User: The target is a gamma-glutamylcyclotransferase family protein from Synechococcaceae: MVLVYGSLKRGCSNHHWLAGAHDLGEAELPGLALHDLGPFPMAVASPGAAPLRGELYGVSDSQLALLDQLEGVPRLYRRERRQLASGDPVWVYVGRKRQVRHAPLLERGVWEGPRQGNRGRREPLPKPQP

The starting minibinder is: SEAEEEAELFARKVRRQMRFIKRQIREFMRSPGGRSRRAKRIARRRLARQTRRFKRALARFMEALAEDDADDD

The two are predicted to dock like this:
Amino acid sequence: MVLVYGSLKRGCSNHHWLAGAHDLGEAELPGLALHDLGPFPMAVASPGAAPLRGELYGVSDSQLALLDQLEGVPRLYRRERRQLASGDPVWVYVGRKRQVRHAPLLERGVWEGPRQGNRGRREPLPKPQP
Amino acid sequence: SEAEEEAELFARKVRRQMRFIKRQIREFMRSPGGRSRRAKRIARRRLARQTRRFKRALARFMEALAEDDADDD
Repeated sequence: MVLVYGSLKRGCSNHHWLAGAHDLGEAELPGLALHDLGPFPMAVASPGAAPLRGELYGVSDSQLALLDQLEGVPRLYRRERRQLASGDPVWVYVGRKRQVRHAPLLERGVWEGPRQGNRGRREPLPKPQP
Repeated sequence: SEAEEEAELFARKVRRQMRFIKRQIREFMRSPGGRSRRAKRIARRRLARQTRRFKRALARFMEALAEDDADDD
């Protein structure tokens, strides 16, 4: 299983890399602080942080290798093993504290896509009409 | 170097996000709801804002990397 919390999430730019993966619902991980790099987020180890909120997917080893390349492992992100509250092992992509030195904390542990408005709110394009 | 590779990987991921945003805006402007002059103006302003935000994000990340190199001693 992999927990995704950024551009791989449903409705986000890279979600298609999870095509055919088994959607296992939403989950949380403690001990990871989520920071907003702007175009995408980065989670880093932080005891006592609000839980990181994301989506779980069952992936094959070949899919996981492709995700590693997409995430620039190991230089940009690292892939770590963590445990869900159930005790089930999960893979998660994490950065280092120095990489997020100037990146704002997302206090709720959830990323909703790149900021598109003047106030930093997500601002979707108007939907095309049928 | 490690720092150069990290910077390249970050920039690559940013460019991928920017291409996705541009594609979404292009598809909107081809749609019936996006053909008006007002809708196109809104879409172009959004693209300009996102471009500036992504450039600033790249600069902030590069600054963080430069500080990391200075802290290596």

Where do they meet?

Model: The binder's two helices cover a nonpolar patch around target L37, P39, F40 and L76, bordered by target arginines including R75, R96 and R98. All structures and outcomes here are computed predictions, unverified by measurement. Each step modifies the parent, the best design so far.

User: Binder E2 pairs with target R75, R16 touches target L70, and D71 pairs with target R101. Say we make E2R/R16P/D71E. Gain, loss, or no real change?

Model: No real change is predicted, so the parent stays. Both salt bridges disappear, the helix 1 proline only grazes target S13 and N14, and the binder shifts. New contacts elsewhere may compensate.

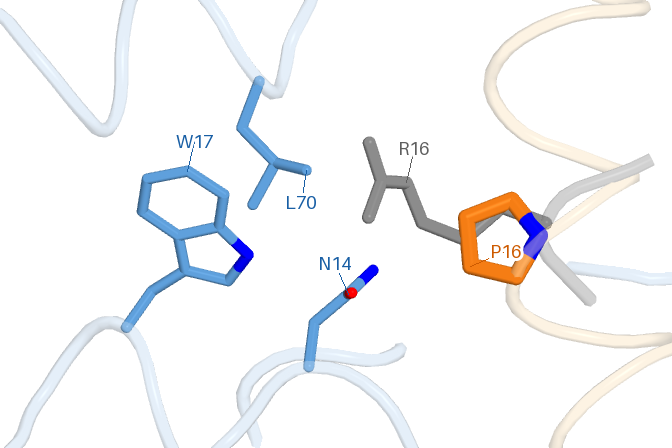
R16P near target N14, W17 and L70, with the old side chain gray, the new orange and the target blue. Throughout, dashed lines are the polar contacts of just the one model drawn; only those that persist from model to model count as bonds in the text.

User: Binder Q17 hydrogen-bonds to target S13 and P39, I21 grazes target Q116, and R46 bonds to target Q116 and E123. Would Q17M/I21L/R46K bind any differently?

Model: Yes, more weakly, by prediction. Methionine keeps contact without hydrogen bonds, while leucine and lysine hardly reach the target. This step alone cannot apportion the loss.

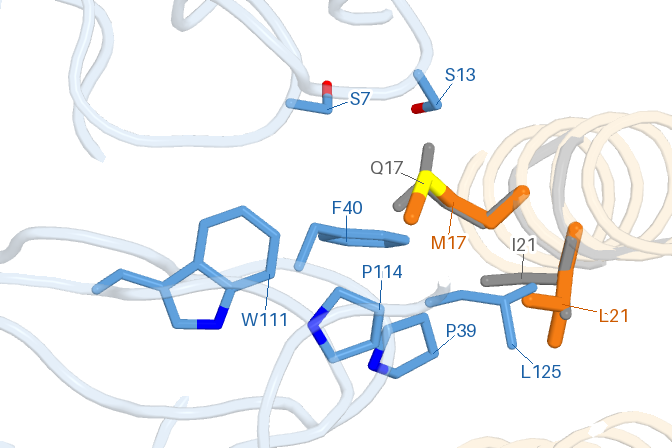
Q17M/I21L near target S13, P39, P114 and L125.

User: Binder F20 rests on target S13, and R53 on target R115. Does F20Q/R53W raise, lower, or preserve binding?

Model: It lowers predicted binding. Tryptophan lies against target R115 and G117, removing a like-charge pairing, but glutamine scarcely meets target S13. Losing the ring at 20 may be the cost.

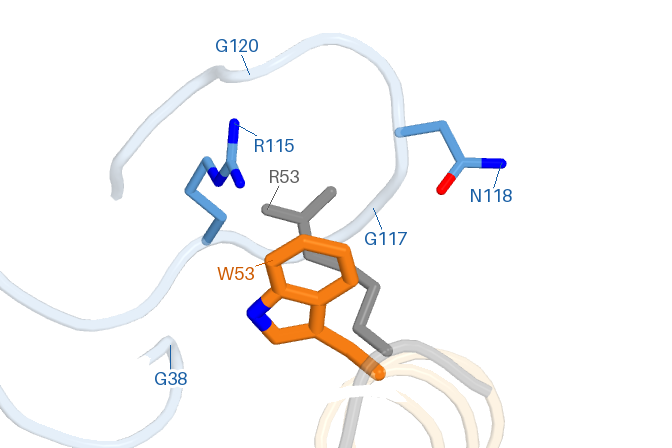
R53W near target G38, R115 and G117.

User: F20Q/E67Q replaces that same ring and binder E67, which engages target R101 and H102. What does it do to the complex?

Model: It weakens the modelled complex. Binder Q20 meets target H16, and Q67 loses the salt bridge to target R101. Suspicion again falls on F20Q, though it is not isolated.

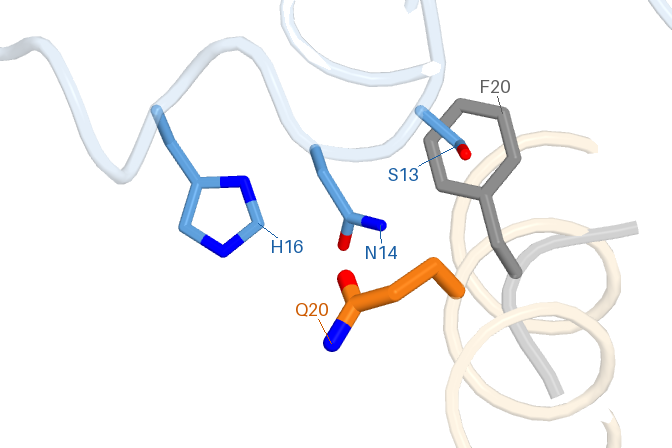
F20Q near target S13, N14 and H16.

User: Binder L9 sits against target G72, R75 and L76, while Q24 skims target L125. Is L9T/Q24Y worth it?

Model: Probably not; binding is predicted to fall sharply. Threonine loses target R75, and tyrosine reaches target P126. Threonine is shorter and less helix-friendly than leucine, a plausible cause, though tyrosine may contribute.

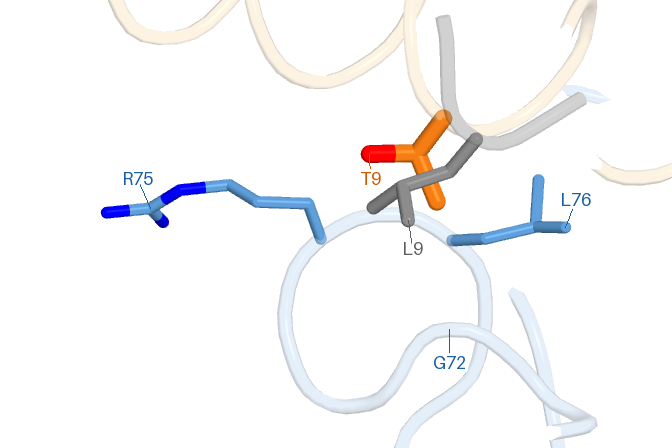
L9T near target G72, R75 and L76.

User: Binder E5 pairs with target R75, K13 with target E71, and F20 touches target S13. With E5D/K13R/F20M, gain, loss, or no change?

Model: A predicted loss. Both salt bridges survive, arginine bonds to target S7, and methionine still touches target S13. These contacts don't explain it, although the ring at 20 is gone again.

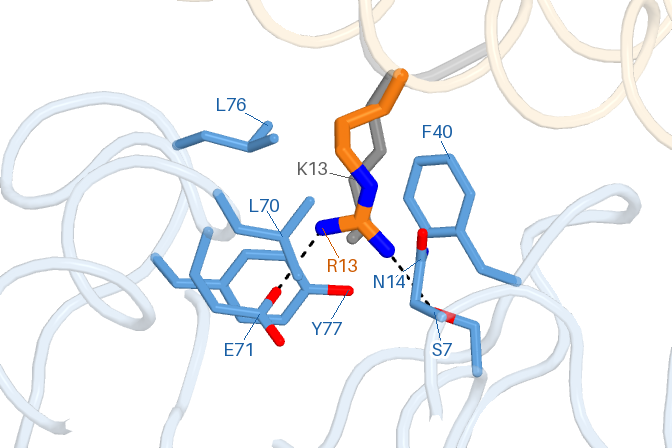
K13R near target S7, F40, L70 and E71.

User: Binder Q17 bonds to target S13 and the P39 backbone, and D68 pairs with target R98. Would Q17E/D68G bind differently?

Model: Yes, it is predicted to bind more strongly and becomes the parent. Binder E17 hydrogen-bonds to target S13 and N14 and lies against P39 and F40. Glycine gives up the bridge to target R98, which binder E6 picks up. Glutamate's fit may drive the gain, but neither substitution is isolated.

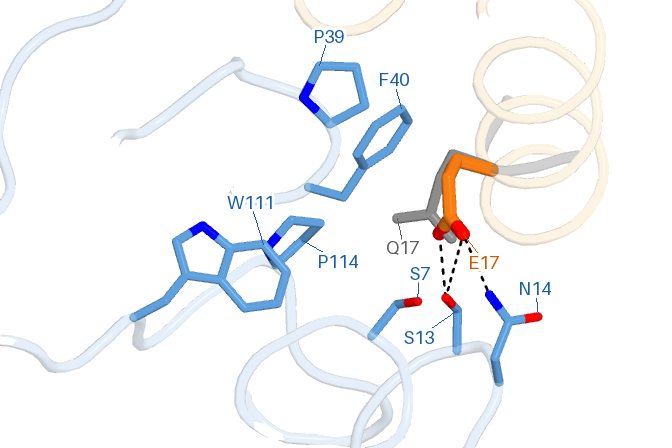
Q17E near target S13, N14, P39 and F40.

User: In this parent, I21 has no lasting contact, and R46 touches target E123 and L125. Does I21L/R46K raise, lower, or preserve binding?

Model: It preserves predicted binding, and the parent stays. Leucine remains unengaged, while lysine bonds to target Q116 and the P124 backbone. That suggests Q17M caused the earlier loss, although the parent differs.

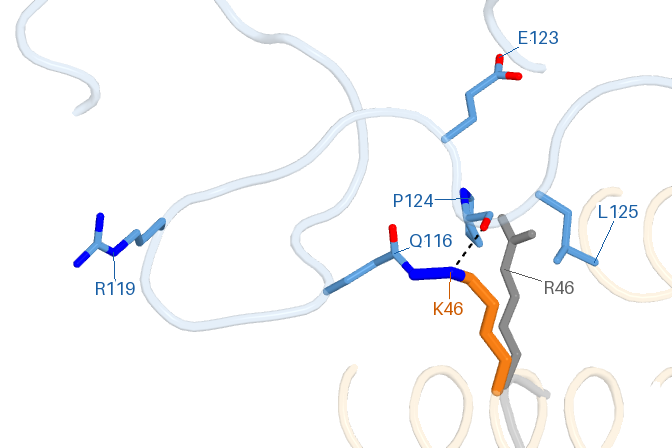
R46K near target Q116, P124 and L125.

User: Binder E6 pairs with target R96 and R98, while P32 and A43 brush target P128 and L125 respectively. What does E6W/P32V/A43Y do to the complex?

Model: It greatly weakens it in the prediction. Tryptophan lies among the target arginines without salt bridges, and the other two make no stable contact. Bulk at 6 may fit poorly, or the others may disturb the binder's fold.

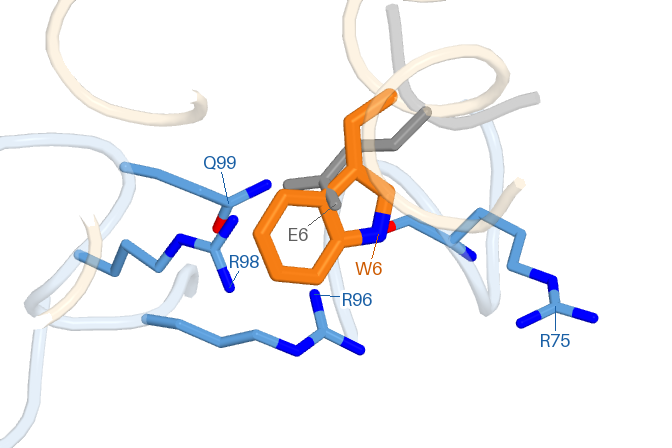
E6W near target R75, R96, R98 and Q99.

User: Binder E6 has those bridges, E17 bonds to target S13 and N14, and E67 pairs with target R101. Is E6Q/E17I/E67Y worth it?

Model: Not for binding; no change is expected. Glutamine keeps a hydrogen bond to target Q99, isoleucine rests on target S13, P39 and F40, and tyrosine disengages. Nonpolar packing at 17 may replace the hydrogen bonds.

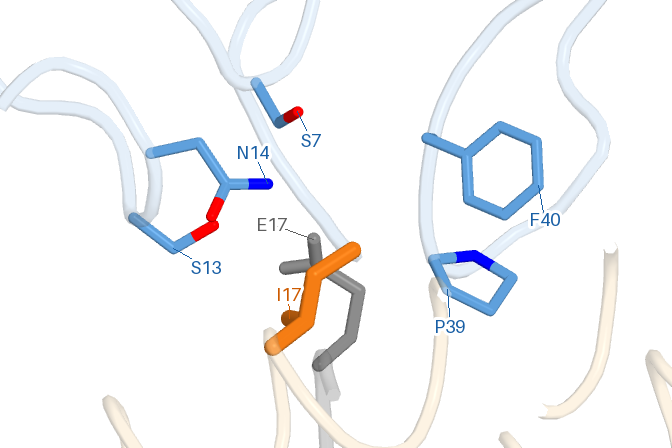
E17I near target S13, N14, P39 and F40.

User: Binder R46 touches target E123 and L125, and Q50 has no steady partner. Say we make R46K/Q50T. Gain, loss, or neither?

Model: No real change is predicted. Lysine keeps target L125 and bonds to the E123 backbone, apparently an adequate replacement, while threonine stays unengaged.

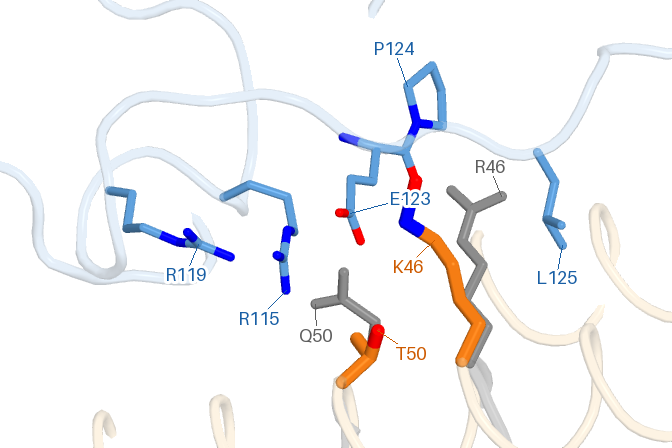
R46K/Q50T near target R115, E123 and L125.

User: Binder F20 rests on target S13, and F61 on target Q99. Would F20T/F61L bind differently?

Model: Yes, far more weakly, by prediction. Threonine still touches target S13, but leucine hardly reaches Q99, and binder F10 loses target L37. The large rings may help seat both helices, though their shares are unresolved.

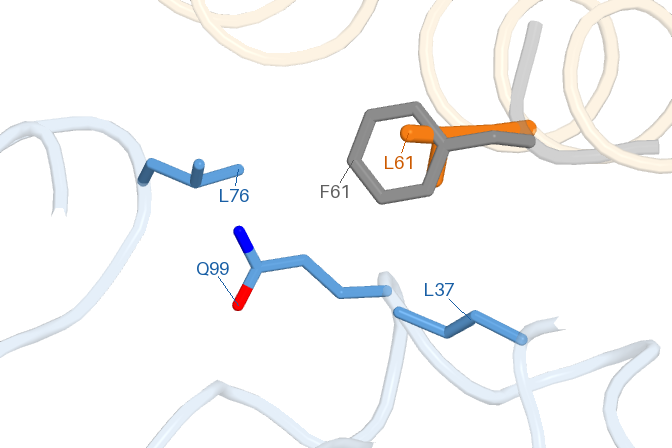
F61L near target L37, L76 and Q99.

User: Binder E6 pairs with target R96 and R98, I42 touches target P126, and R53 lies near target R122. Does E6Q/I42R/R53F raise, lower, or preserve binding?

Model: It preserves computed binding. Glutamine loses the bridges but holds target Q99, arginine disengages, and phenylalanine meets target G38, R115 and G117. The charge at 6 again seems dispensable.

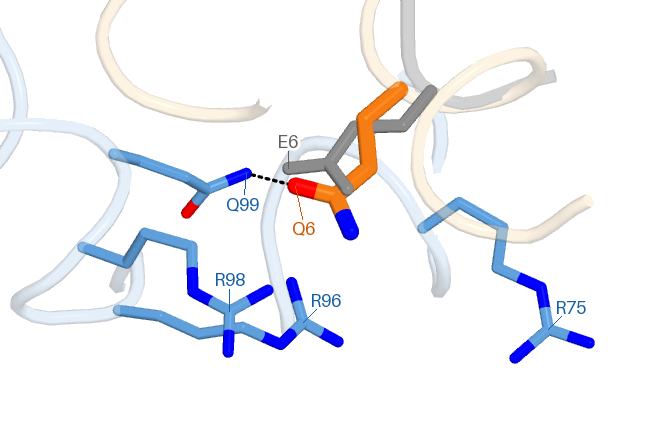
E6Q near target R75, R96, R98 and Q99.

User: Binder V14 touches target P39 and F40, G33 grazes target P128, and Q50 is unengaged. What does V14S/G33A/Q50T do to the complex?

Model: It strengthens the modelled complex and becomes the parent. Serine keeps target P39, alanine has no steady partner, and threonine skims target R115 and Q116. Binder F10 gains target P39, and E17 gains target P114. A smaller residue at 14 may let helix 1 settle, or alanine may steady the binder's loop.

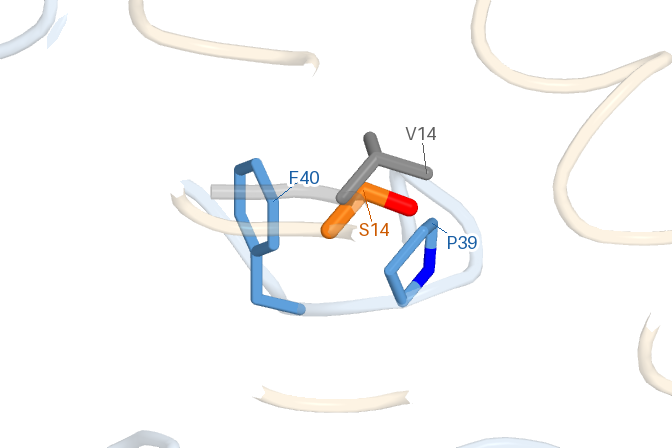
V14S near target P39 and F40.

User: Binder F20 touches target S13, and D71 now has no stable contact. Is F20W/D71E worth it?

Model: Not for binding; no change is expected, so the parent stays. Tryptophan keeps target S13, suggesting another aromatic serves here. Glutamate pairs with target R101 without evident benefit.

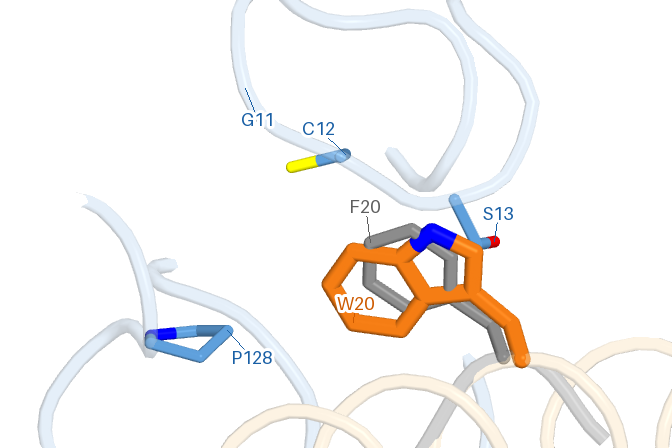
F20W near target G11, C12 and S13.

User: Binder F20 touches target S13, R53 bonds to the backbone of target R115 and G117, and A57 touches target P39. With F20W/R53L/A57D, gain, loss, or no change?

Model: No real change is predicted. Tryptophan covers target C12 and S13, leucine trades the backbone bonds for contact with target Q116, and aspartate pairs with target R115. Gains and losses may cancel.

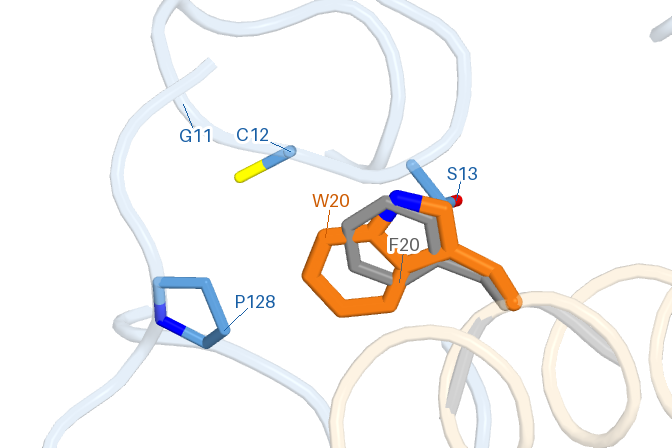
F20W near target C12, S13 and P128.

User: Which design comes out best?

Model: The one carrying V14S/Q17E/G33A/Q50T/D68G, with a confidently modelled interface and better predicted binding than the start: SEAEEEAELFARKSRREMRFIKRQIREFMRSPAGRSRRAKRIARRRLARTTRRFKRALARFMEALAEGDADDD

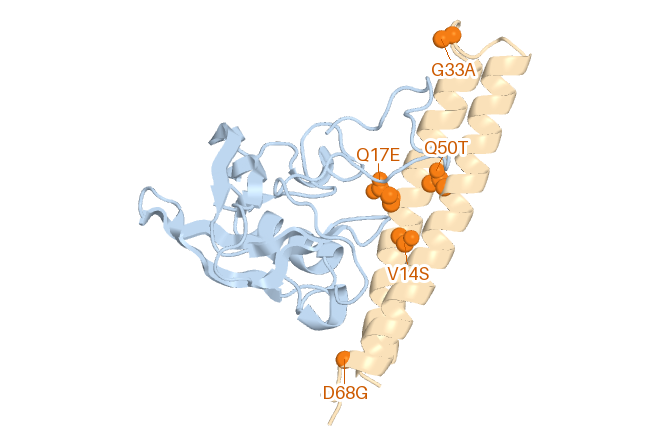
The whole complex, target pale blue and binder pale orange, with side chains changed from the start as orange spheres.

User: What does this target want from a binder?

Model: The predictions favor nonpolar packing, with binder L9 against target L76, F10 and F54 around target P39, and aromatics at binder 20 and 61. The best design also keeps K13 paired with target E71, a small serine at 14, and glutamate at 17 bonding to target S13, though isoleucine there appears tolerated. Salt bridges from binder 2, 6, 67, 68 and 71 look negotiable.

Because substitutions come in groups, and F10 and F54 are never varied, these preferences are inferences. The predictions favor avoiding tryptophan at binder 6, threonine at 9, methionine at 17, and loss of the rings at 20 and 61.